Q: The target is a PIN domain-containing protein from Pseudomonadota: MRIVLDTNAVLDLLHWHNAELDPVARALAGGRARLLCDAACLRELRTVLRYPKFGLDETAGAALYAAYLALIEELPLPEQPDPTLPRCRDREDQKFFDLAVRGHADLLVSRDRAVLRLGRHRLCPPTLKVVAPPALPALLD

The starting binder is a nanobody: QLQLVESGGGLVQAGGSMRLSCAASRNVETERVGWHRQAPGKQRELVAKILLRFPSYADSVKGRFTISRDNTKNTVYLQMNSLKVEDTAVYYCAAESLRNGLDYWGQGTQVTVSS

Predicted structure:
Amino acid sequence: MRIVLDTNAVLDLLHWHNAELDPVARALAGGRARLLCDAACLRELRTVLRYPKFGLDETAGAALYAAYLALIEELPLPEQPDPTLPRCRDREDQKFFDLAVRGHADLLVSRDRAVLRLGRHRLCPPTLKVVAPPALPALLD
Amino acid sequence: QLQLVESGGGLVQAGGSMRLSCAASRNVETERVGWHRQAPGKQRELVAKILLRFPSYADSVKGRFTISRDNTKNTVYLQMNSLKVEDTAVYYCAAESLRNGLDYWGQGTQVTVSS
């Protein structure tokens, strides 16, 4: 199972320890899943980790970033975006969908309604499911 | 770049308990760390593994063995209870990097269960 997490899902997994992401962690532990990421999505994570609302000093932020790096398979960025892909209403979230398609992901995990809507688009690959965390137990456990 | 050192093996009577330790040279919370065993004349088999906070067990040891990790000591433990003669093996600590798939192995520790 190849999985892409949006930034909030990464924080739910590694910072908040939100139980709704436990199916992802169990699948990783059991060798049933792998996480995909790329430099653009990693850059957003690095930026978000500096936000005051997470209460992370520089050392804790760096440790969380390093932990995520250890969990992922990093894919290269393409030279240009794929123009054939459906457009996300939230332009900053387009990169997660593009990564999921390019990486042949089975799941893209997000709570963002604009991202979830892409999973129902006619041009979304039929092998990709775009889901919110509550759907994960039925898909991974 | 990751060293694993097992300790805690030895001789124990059937029905007894034993705890194995695997000291890592760095934090291994995001590595898939576990225990494998190899009995004489058998293939090496997975016993238990842990990643983040989530253990996984072979069916033959469920309910008897518990894997855990202490991040302050970079150490992974295998608590083995209700030991059987069939648990006699060399036990190896191993870590798998999810990022690059490289495996790291300890030297092994002998566990002998006598009746």
């Amino acid at each position: 199972m190849r999985i892409v997490l949006d930034t909030n899902a990464v924080l739910d997994l590694l910072h908040w320890h939100n139980a709704e992401l436990d199916p992802v962690a169990r699948a990783l532990a059991g060798g049933r899943a792998r996480l995909l990421c790329d430099a653009a999505c990693l850059r957003e994570l690095r930026t978000v980790l500096r936000y005051p609302k997470f209460g992370l000093d520089e050392t804790a932020g760096a440790a969380l970033y390093a932990a995520y790096l250890a969990l992922i398979e990093e894919l290269p960025l393409p030279e240009q975006p794929d123009p054939t892909l459906p457009r996300c209403r939230d332009r900053e979230d387009q990169k997660f969908f593009d990564l999921a398609v390019r990486g042949h992901a089975d799941l893209l995990v997000s709570r963002d309604r604009a991202v979830l809507r892409l999973g129902r688009h006619r041009l979304c690959p039929p092998t990709l499911k775009v889901v919110a965390p509550p759907a994960l137990p039925a898909l991974l456990d | 770049q990751l060293q694993l050192v097992e300790s805690g093996g030895g001789l124990v009577q059937a029905g007894g308990s034993m705890r194995l330790s695997c000291a890592a040279s760095r934090n291994v919370e995001t590595e898939r760390v576990g225990w494998h065993r190899q009995a004489p004349g058998k293939q090496r088999e997975l016993v238990a593994k842990i990643l983040l906070r989530f253990p996984s067990y072979a069916d033959s040891v469920k309910g008897r063995f518990t894997i855990s990790r202490d991040n302050t000591k970079n150490t992974v433990y295998l608590q083995m209870n209700s030991l059987k003669v069939e648990d006699t093996a060399v036990y190896y600590c191993a870590a798998e990097s999810l990022r690059n798939g490289l495996d790291y192995w300890g030297q092994g520790t002998q566990v002998t269960v006598s009746s």

A: Every structure and effect discussed here is a prediction, and none comes from measurement.

Q: The first design makes the replacement P55I in the binder's CDR2, numbering sequentially along the chain. P55 has no steady contact with the target. What is the net effect on binding?

A: A large predicted loss. I55 finds no steady contact either. Binder T30 picks up target A70, but F54 loses target R26 and R99 loses its salt bridge to target E74. Proline may help shape the loop for this pose. The starting binder remains the parent sequence, the one the next design builds on.

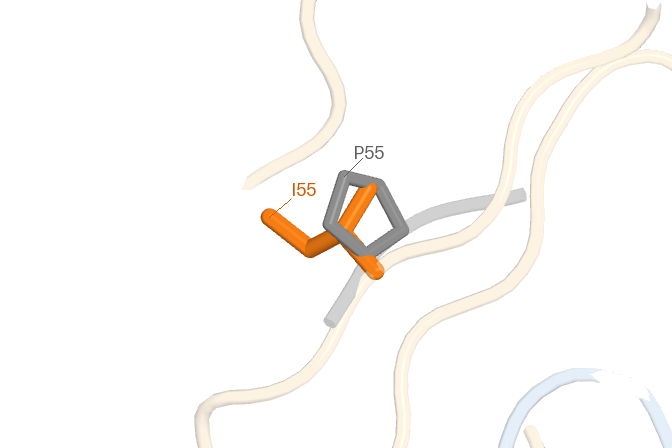
P55I, with the old side chain gray and the new one orange; target residues, blue in other close-ups, are too distant to appear. In every panel, a dashed line is a polar contact in that particular model; some don't hold up in repeat predictions, and the text doesn't count them.

Q: In CDR3, R99 rests against target L69, hydrogen-bonds to its backbone and forms that salt bridge with E74. Hypothetically, would R99S make binding worse or better?

A: Better, by prediction. S99 gives up those contacts and sits against target A70. A small side chain may fit more easily beside this helix in the present pose. R99S joins the parent sequence.

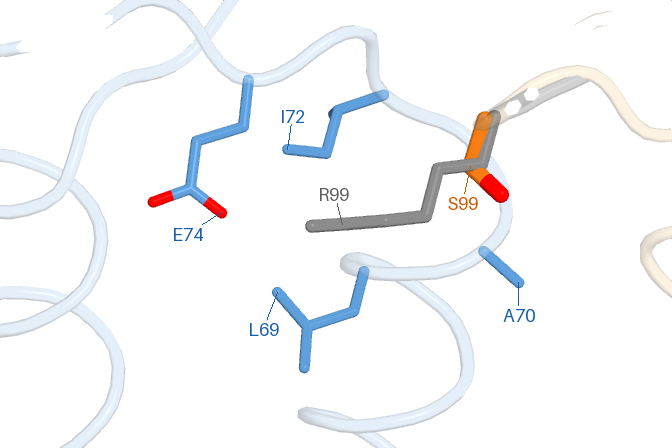
R99S beside target L69, A70, I72 and E74.

Q: How would you rate S99H, which replaces the serine lying against target A70?

A: Harmful to predicted binding, most likely. H99 keeps the A70 contact and adds hydrogen bonds to the backbone of target L69, A70 and I72. These extra contacts do not explain the loss, though accommodating the ring may carry a cost. S99 stays.

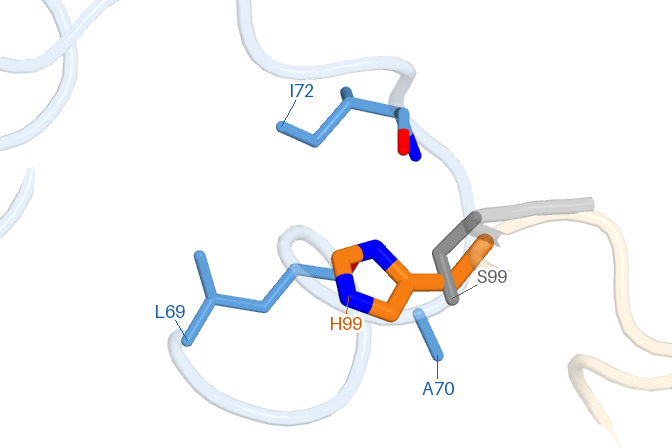
S99H beside target L69, A70 and I72.

Q: The next design combines R32M, R53K, F54I and S99E. Binder R32, in CDR1, hydrogen-bonds to the backbone of target L28 and A29. R53 pairs with target D22, F54 lies against target D22, A25 and R26, and S99 meets A70. Which binds more tightly, this design or the parent sequence?

A: The parent sequence, by a wide predicted margin. The variant cannot be placed reliably on the target. Losing both arginine's hydrogen bonds and an aromatic ring could matter, but no single replacement can be blamed.

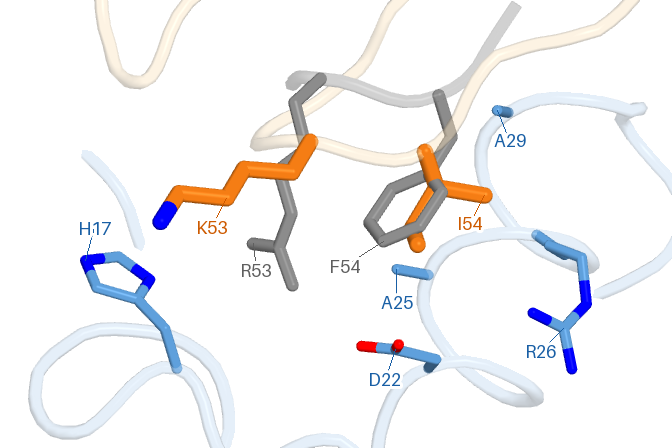
F54I and R53K near target H17, D22, A25, R26 and A29.

Q: S56 in CDR2 only grazes target G30. Is S56D a gain-of-affinity replacement?

A: Yes, predicted affinity improves. D56 makes fuller contact with G30. Its negative charge may also suit the nearby R32 of the target, although no salt bridge appears in this design. The parent sequence now carries R99S and S56D.

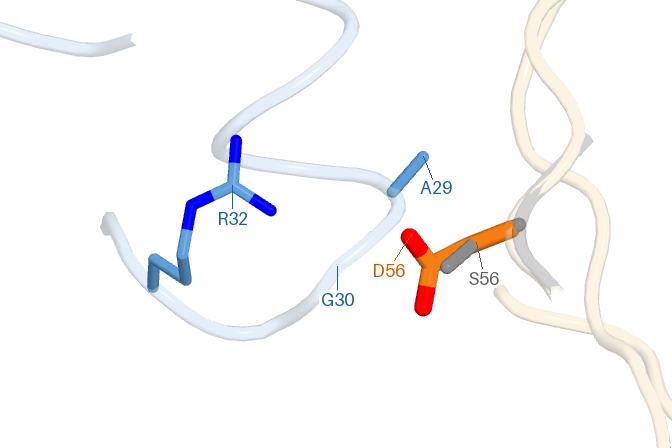
S56D beside target A29, G30 and R32.

Q: Take D56S, S99R, L102E and D103T together. D56 contacts target G30, and S99 now both touches target A70 and shares a backbone hydrogen bond with it. CDR3's L102 and D103 have no lasting target contact. How does recognition change?

A: It worsens sharply in the prediction. S56 just brushes G30, R99 lies against target L69, and E102 and T103 engage nothing steadily. Undoing both earlier gains probably contributes, but the other replacements may share the cost. None is kept.

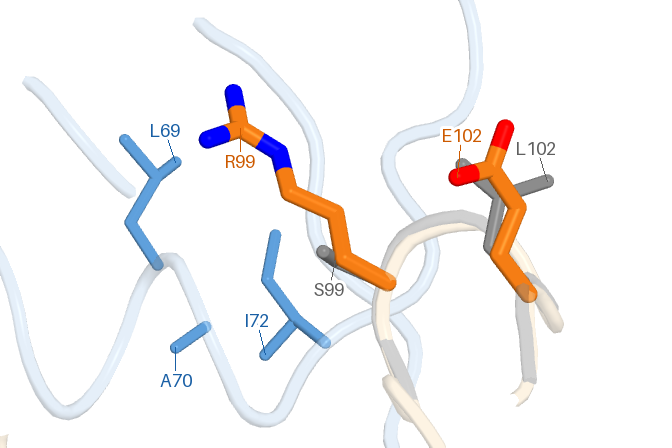
S99R and L102E, shown with target L69, A70 and I72.

Q: L52 in CDR2 makes only glancing contact with target L14 and A25. What is the net effect of L52S?

A: A large loss in predicted binding, with no dependable pose. So light a contact hardly explains that. Leucine may support the loop or shield a nonpolar patch in a way that small, polar serine cannot.

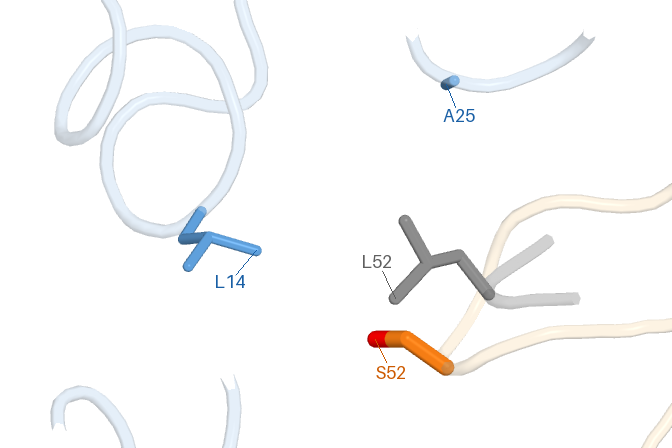
L52S near target L14 and A25.

Q: Consider R53Q, D56N, S99R and N100L. R53 forms a salt bridge with target D22, D56 and S99 meet target G30 and A70 respectively, and CDR3's N100 has no stable target partner. Would binding be worse or better?

A: Worse, as modelled. Q53 scarcely reaches D22, and N56 only skims target R26, A29, G30 and R32. R99 retains the A70 contacts and adds target L69, while L100 stays unengaged. The lost salt bridge is a plausible cause, though this design does not isolate it.

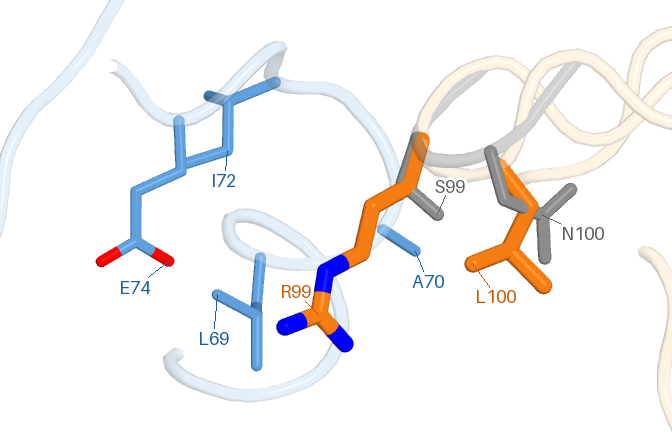
S99R and N100L, shown with target L69, A70, I72 and E74.

Q: How do you rate R32Y, L51I, F54Y and D56P together? Binder R32 bonds to the backbone of target L28 and A29, and CDR2's L51 nestles against those two and L71. F54 covers target D22, A25 and R26, and D56 meets G30.

A: Most likely very harmful to predicted binding. No convincing pose emerges, so the new contacts are unknown. Reshaping several contact residues while constraining the backbone with proline may spoil the fit. The parent sequence stands.

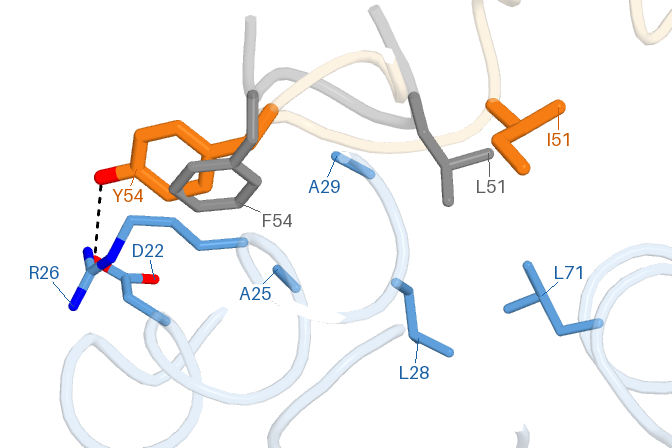
F54Y and L51I near target D22, A25, R26, L28, A29 and L71.

Q: R32I alone replaces the binder arginine that hydrogen-bonds to target L28 and A29. Which binds more tightly, the variant or the parent sequence?

A: The parent sequence is predicted to bind far more tightly. I32 hardly reaches either residue, and D56 loses target G30, although binder K49 gains a hydrogen bond to the A29 backbone. Arginine can donate hydrogen bonds to exposed carbonyls near a helix end. Isoleucine's side chain cannot, which probably explains the loss.

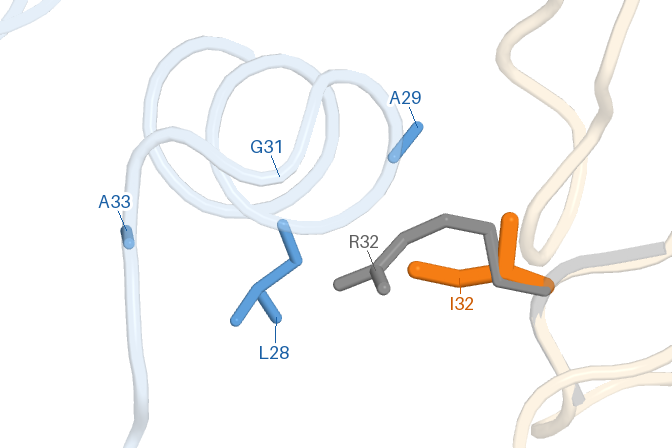
Binder R32I beside target L28, A29, G31 and A33.

Q: Back to L52 and its faint contact with target L14 and A25. How does L52D alter recognition?

A: Predicted recognition becomes much worse, and no trustworthy pose is found. With serine and aspartate both faring badly, this position seems to need nonpolar bulk, whether for the target or for the loop itself.

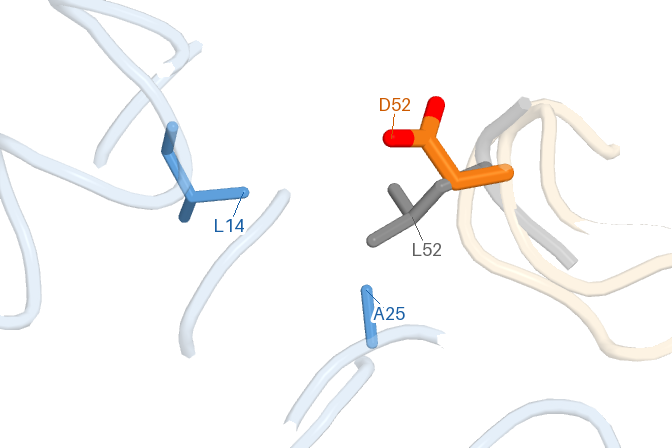
L52D laid onto the parent sequence's pose, near target L14 and A25.

Q: R53I replaces the CDR2 arginine that pairs with target D22. What is the net effect on binding?

A: A large computed loss. I53 has no steady target contact. A long, positive side chain apparently suits this acidic spot, and isoleucine offers neither the reach nor the charge.

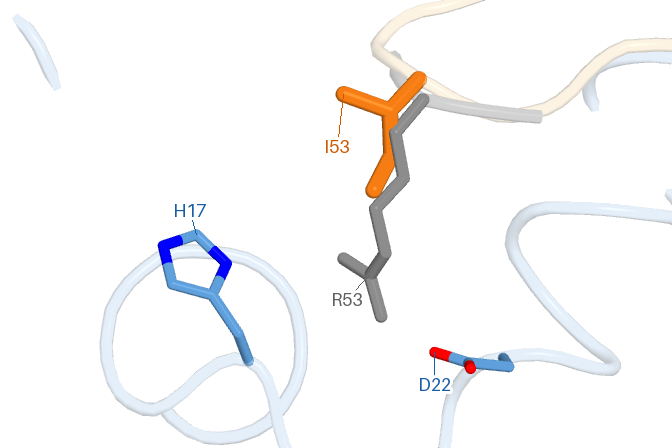
R53I near target H17 and D22.

Q: L98 in CDR3 leans on target L71. Hypothetically, would L98V make binding worse or better?

A: Much worse, according to the prediction. V98 still touches L71, but binder R32 loses its hydrogen bond to target A29, and S99 no longer packs against A70. Valine is shorter and branches closer to the backbone, so maintaining the L71 contact may pull other residues out of place.

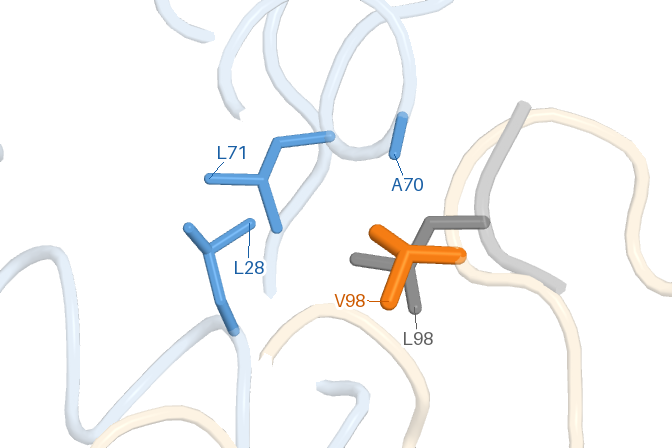
L98V beside target L28, A70 and L71.

Q: Rate F54L, which removes the ring lying across target D22, A25 and R26.

A: Very harmful to expected binding, and the variant has no reliable placement. Leucine is also hydrophobic, so phenylalanine's size and flat face are probably what suit this helix surface.

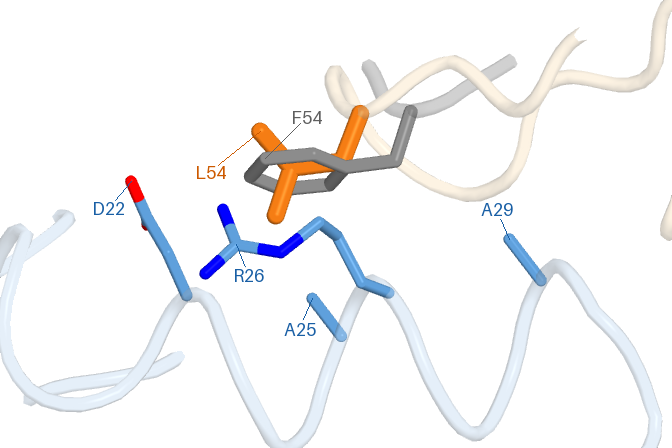
F54L near target D22, A25, R26 and A29.

Q: T30 in CDR1 sits against target A67 and L71. Compare T30D with the parent sequence: which binds more tightly?

A: The parent sequence, by far, in the prediction. The variant's pose is uncertain. A likely reason is the cost of stripping water from a charged aspartate to place it against nonpolar side chains.

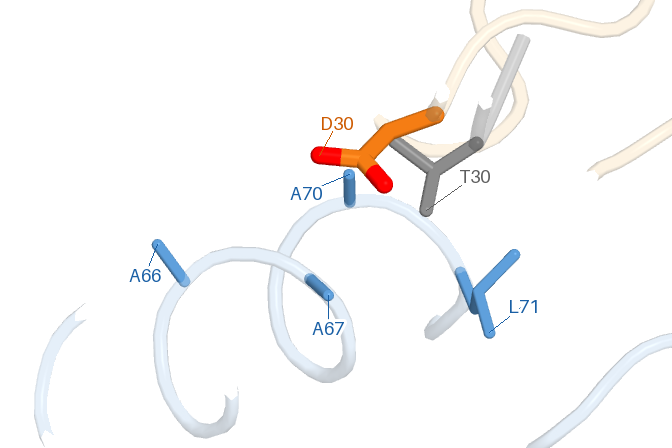
T30D near target A66, A67, A70 and L71.

Q: F54Y adds a hydroxyl to the ring that contacts target D22, A25 and R26. Is it a gain-of-affinity replacement?

A: No, it reduces predicted affinity, though less than F54L does. Y54 hydrogen-bonds to D22 and still lies against D22 and A25, but loses R26, while binder T30 gains target A70. Keeping the ring seems to limit the damage, but the hydroxyl may draw it away from its preferred seat. F54 stays.

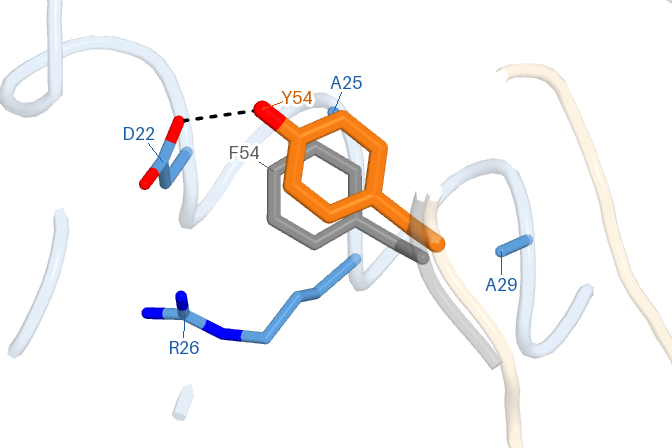
F54Y beside target D22, A25, R26 and A29.

Q: Now take K49M, P55I, L98D and S99R. K49 in CDR2 touches target G30 and hydrogen-bonds to its backbone, while P55 has no steady contact. L98 rests on target L71, and S99 has its packing and backbone bond with A70. How does recognition change?

A: Predicted recognition improves, and the pose shifts. M49 grazes target A29, I55 grazes R26 and A29, and D98 has no steady contact. R99 now lies against target L71 and hydrogen-bonds to the backbone of A70 and L71. Binder T30 moves from target A67 and L71 to A70, and binder R32 loses its bond to L28 but settles against A29 and G30.

P55I hurts alone, as does shortening L98, and serine earlier outperforms R99, so the new pose probably changes what these positions prefer. No one replacement can take the credit, and all four are kept.

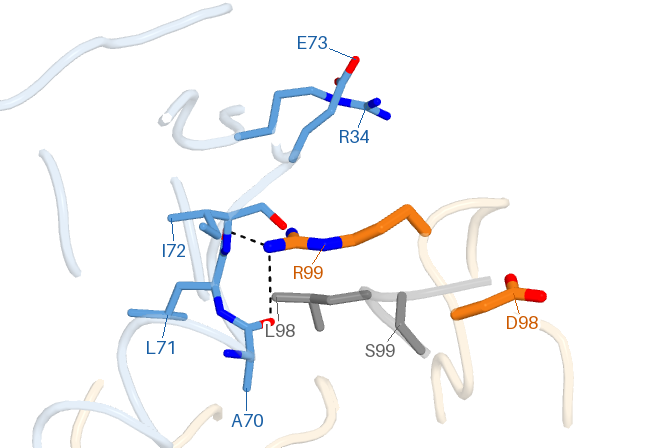
S99R and L98D, with the old binder laid onto the new pose, near target R34, A70, L71, I72 and E73.

Q: Which design is best overall?

A: That one, which is predicted to bind far better than the start. It carries K49M, P55I, S56D and L98D, with position 99 back to arginine: QLQLVESGGGLVQAGGSMRLSCAASRNVETERVGWHRQAPGKQRELVAMILLRFIDYADSVKGRFTISRDNTKNTVYLQMNSLKVEDTAVYYCAAESDRNGLDYWGQGTQVTVSS

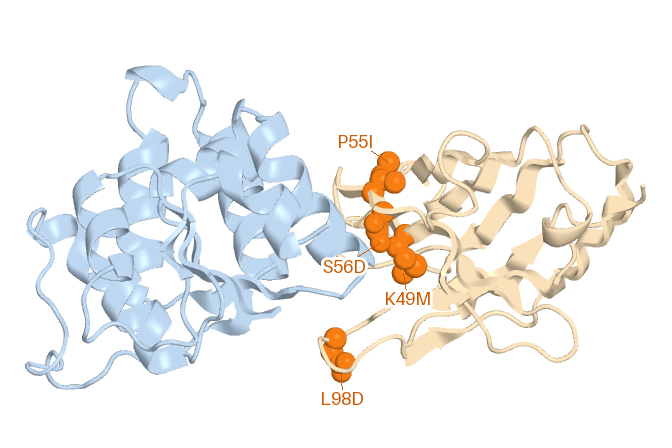
The whole final complex, with the target pale blue, the binder pale orange and side chains that differ from the start as orange spheres.

Q: What does this target want from a binder?

A: The predictions favor a hydrophobic CDR2 against the target's helices. In the final pose, L51 contacts target L28, A29 and L71, L52 contacts A67 and L71, and F54 sits among L13, L14, A25, L28 and L71. Phenylalanine at 54 fares better than leucine or tyrosine.

Around that core they favor polar side chains. Binder R53 hydrogen-bonds to target H17, and D56 forms a salt bridge with target R32. The binder's own R32 covers target A29 to G31, and the small, uncharged T30 meets A70. Position 99 depends on context, with serine favored in the earlier pose and arginine reaching the target backbone in the shifted one.

Judging from the earlier pose, the predictions argue against small polar residues at 52, aspartate at 30, and trading the arginines at 32 or 53 for isoleucine. They support M49, I55, D98 and R99 as a set, without showing that any of them helps alone.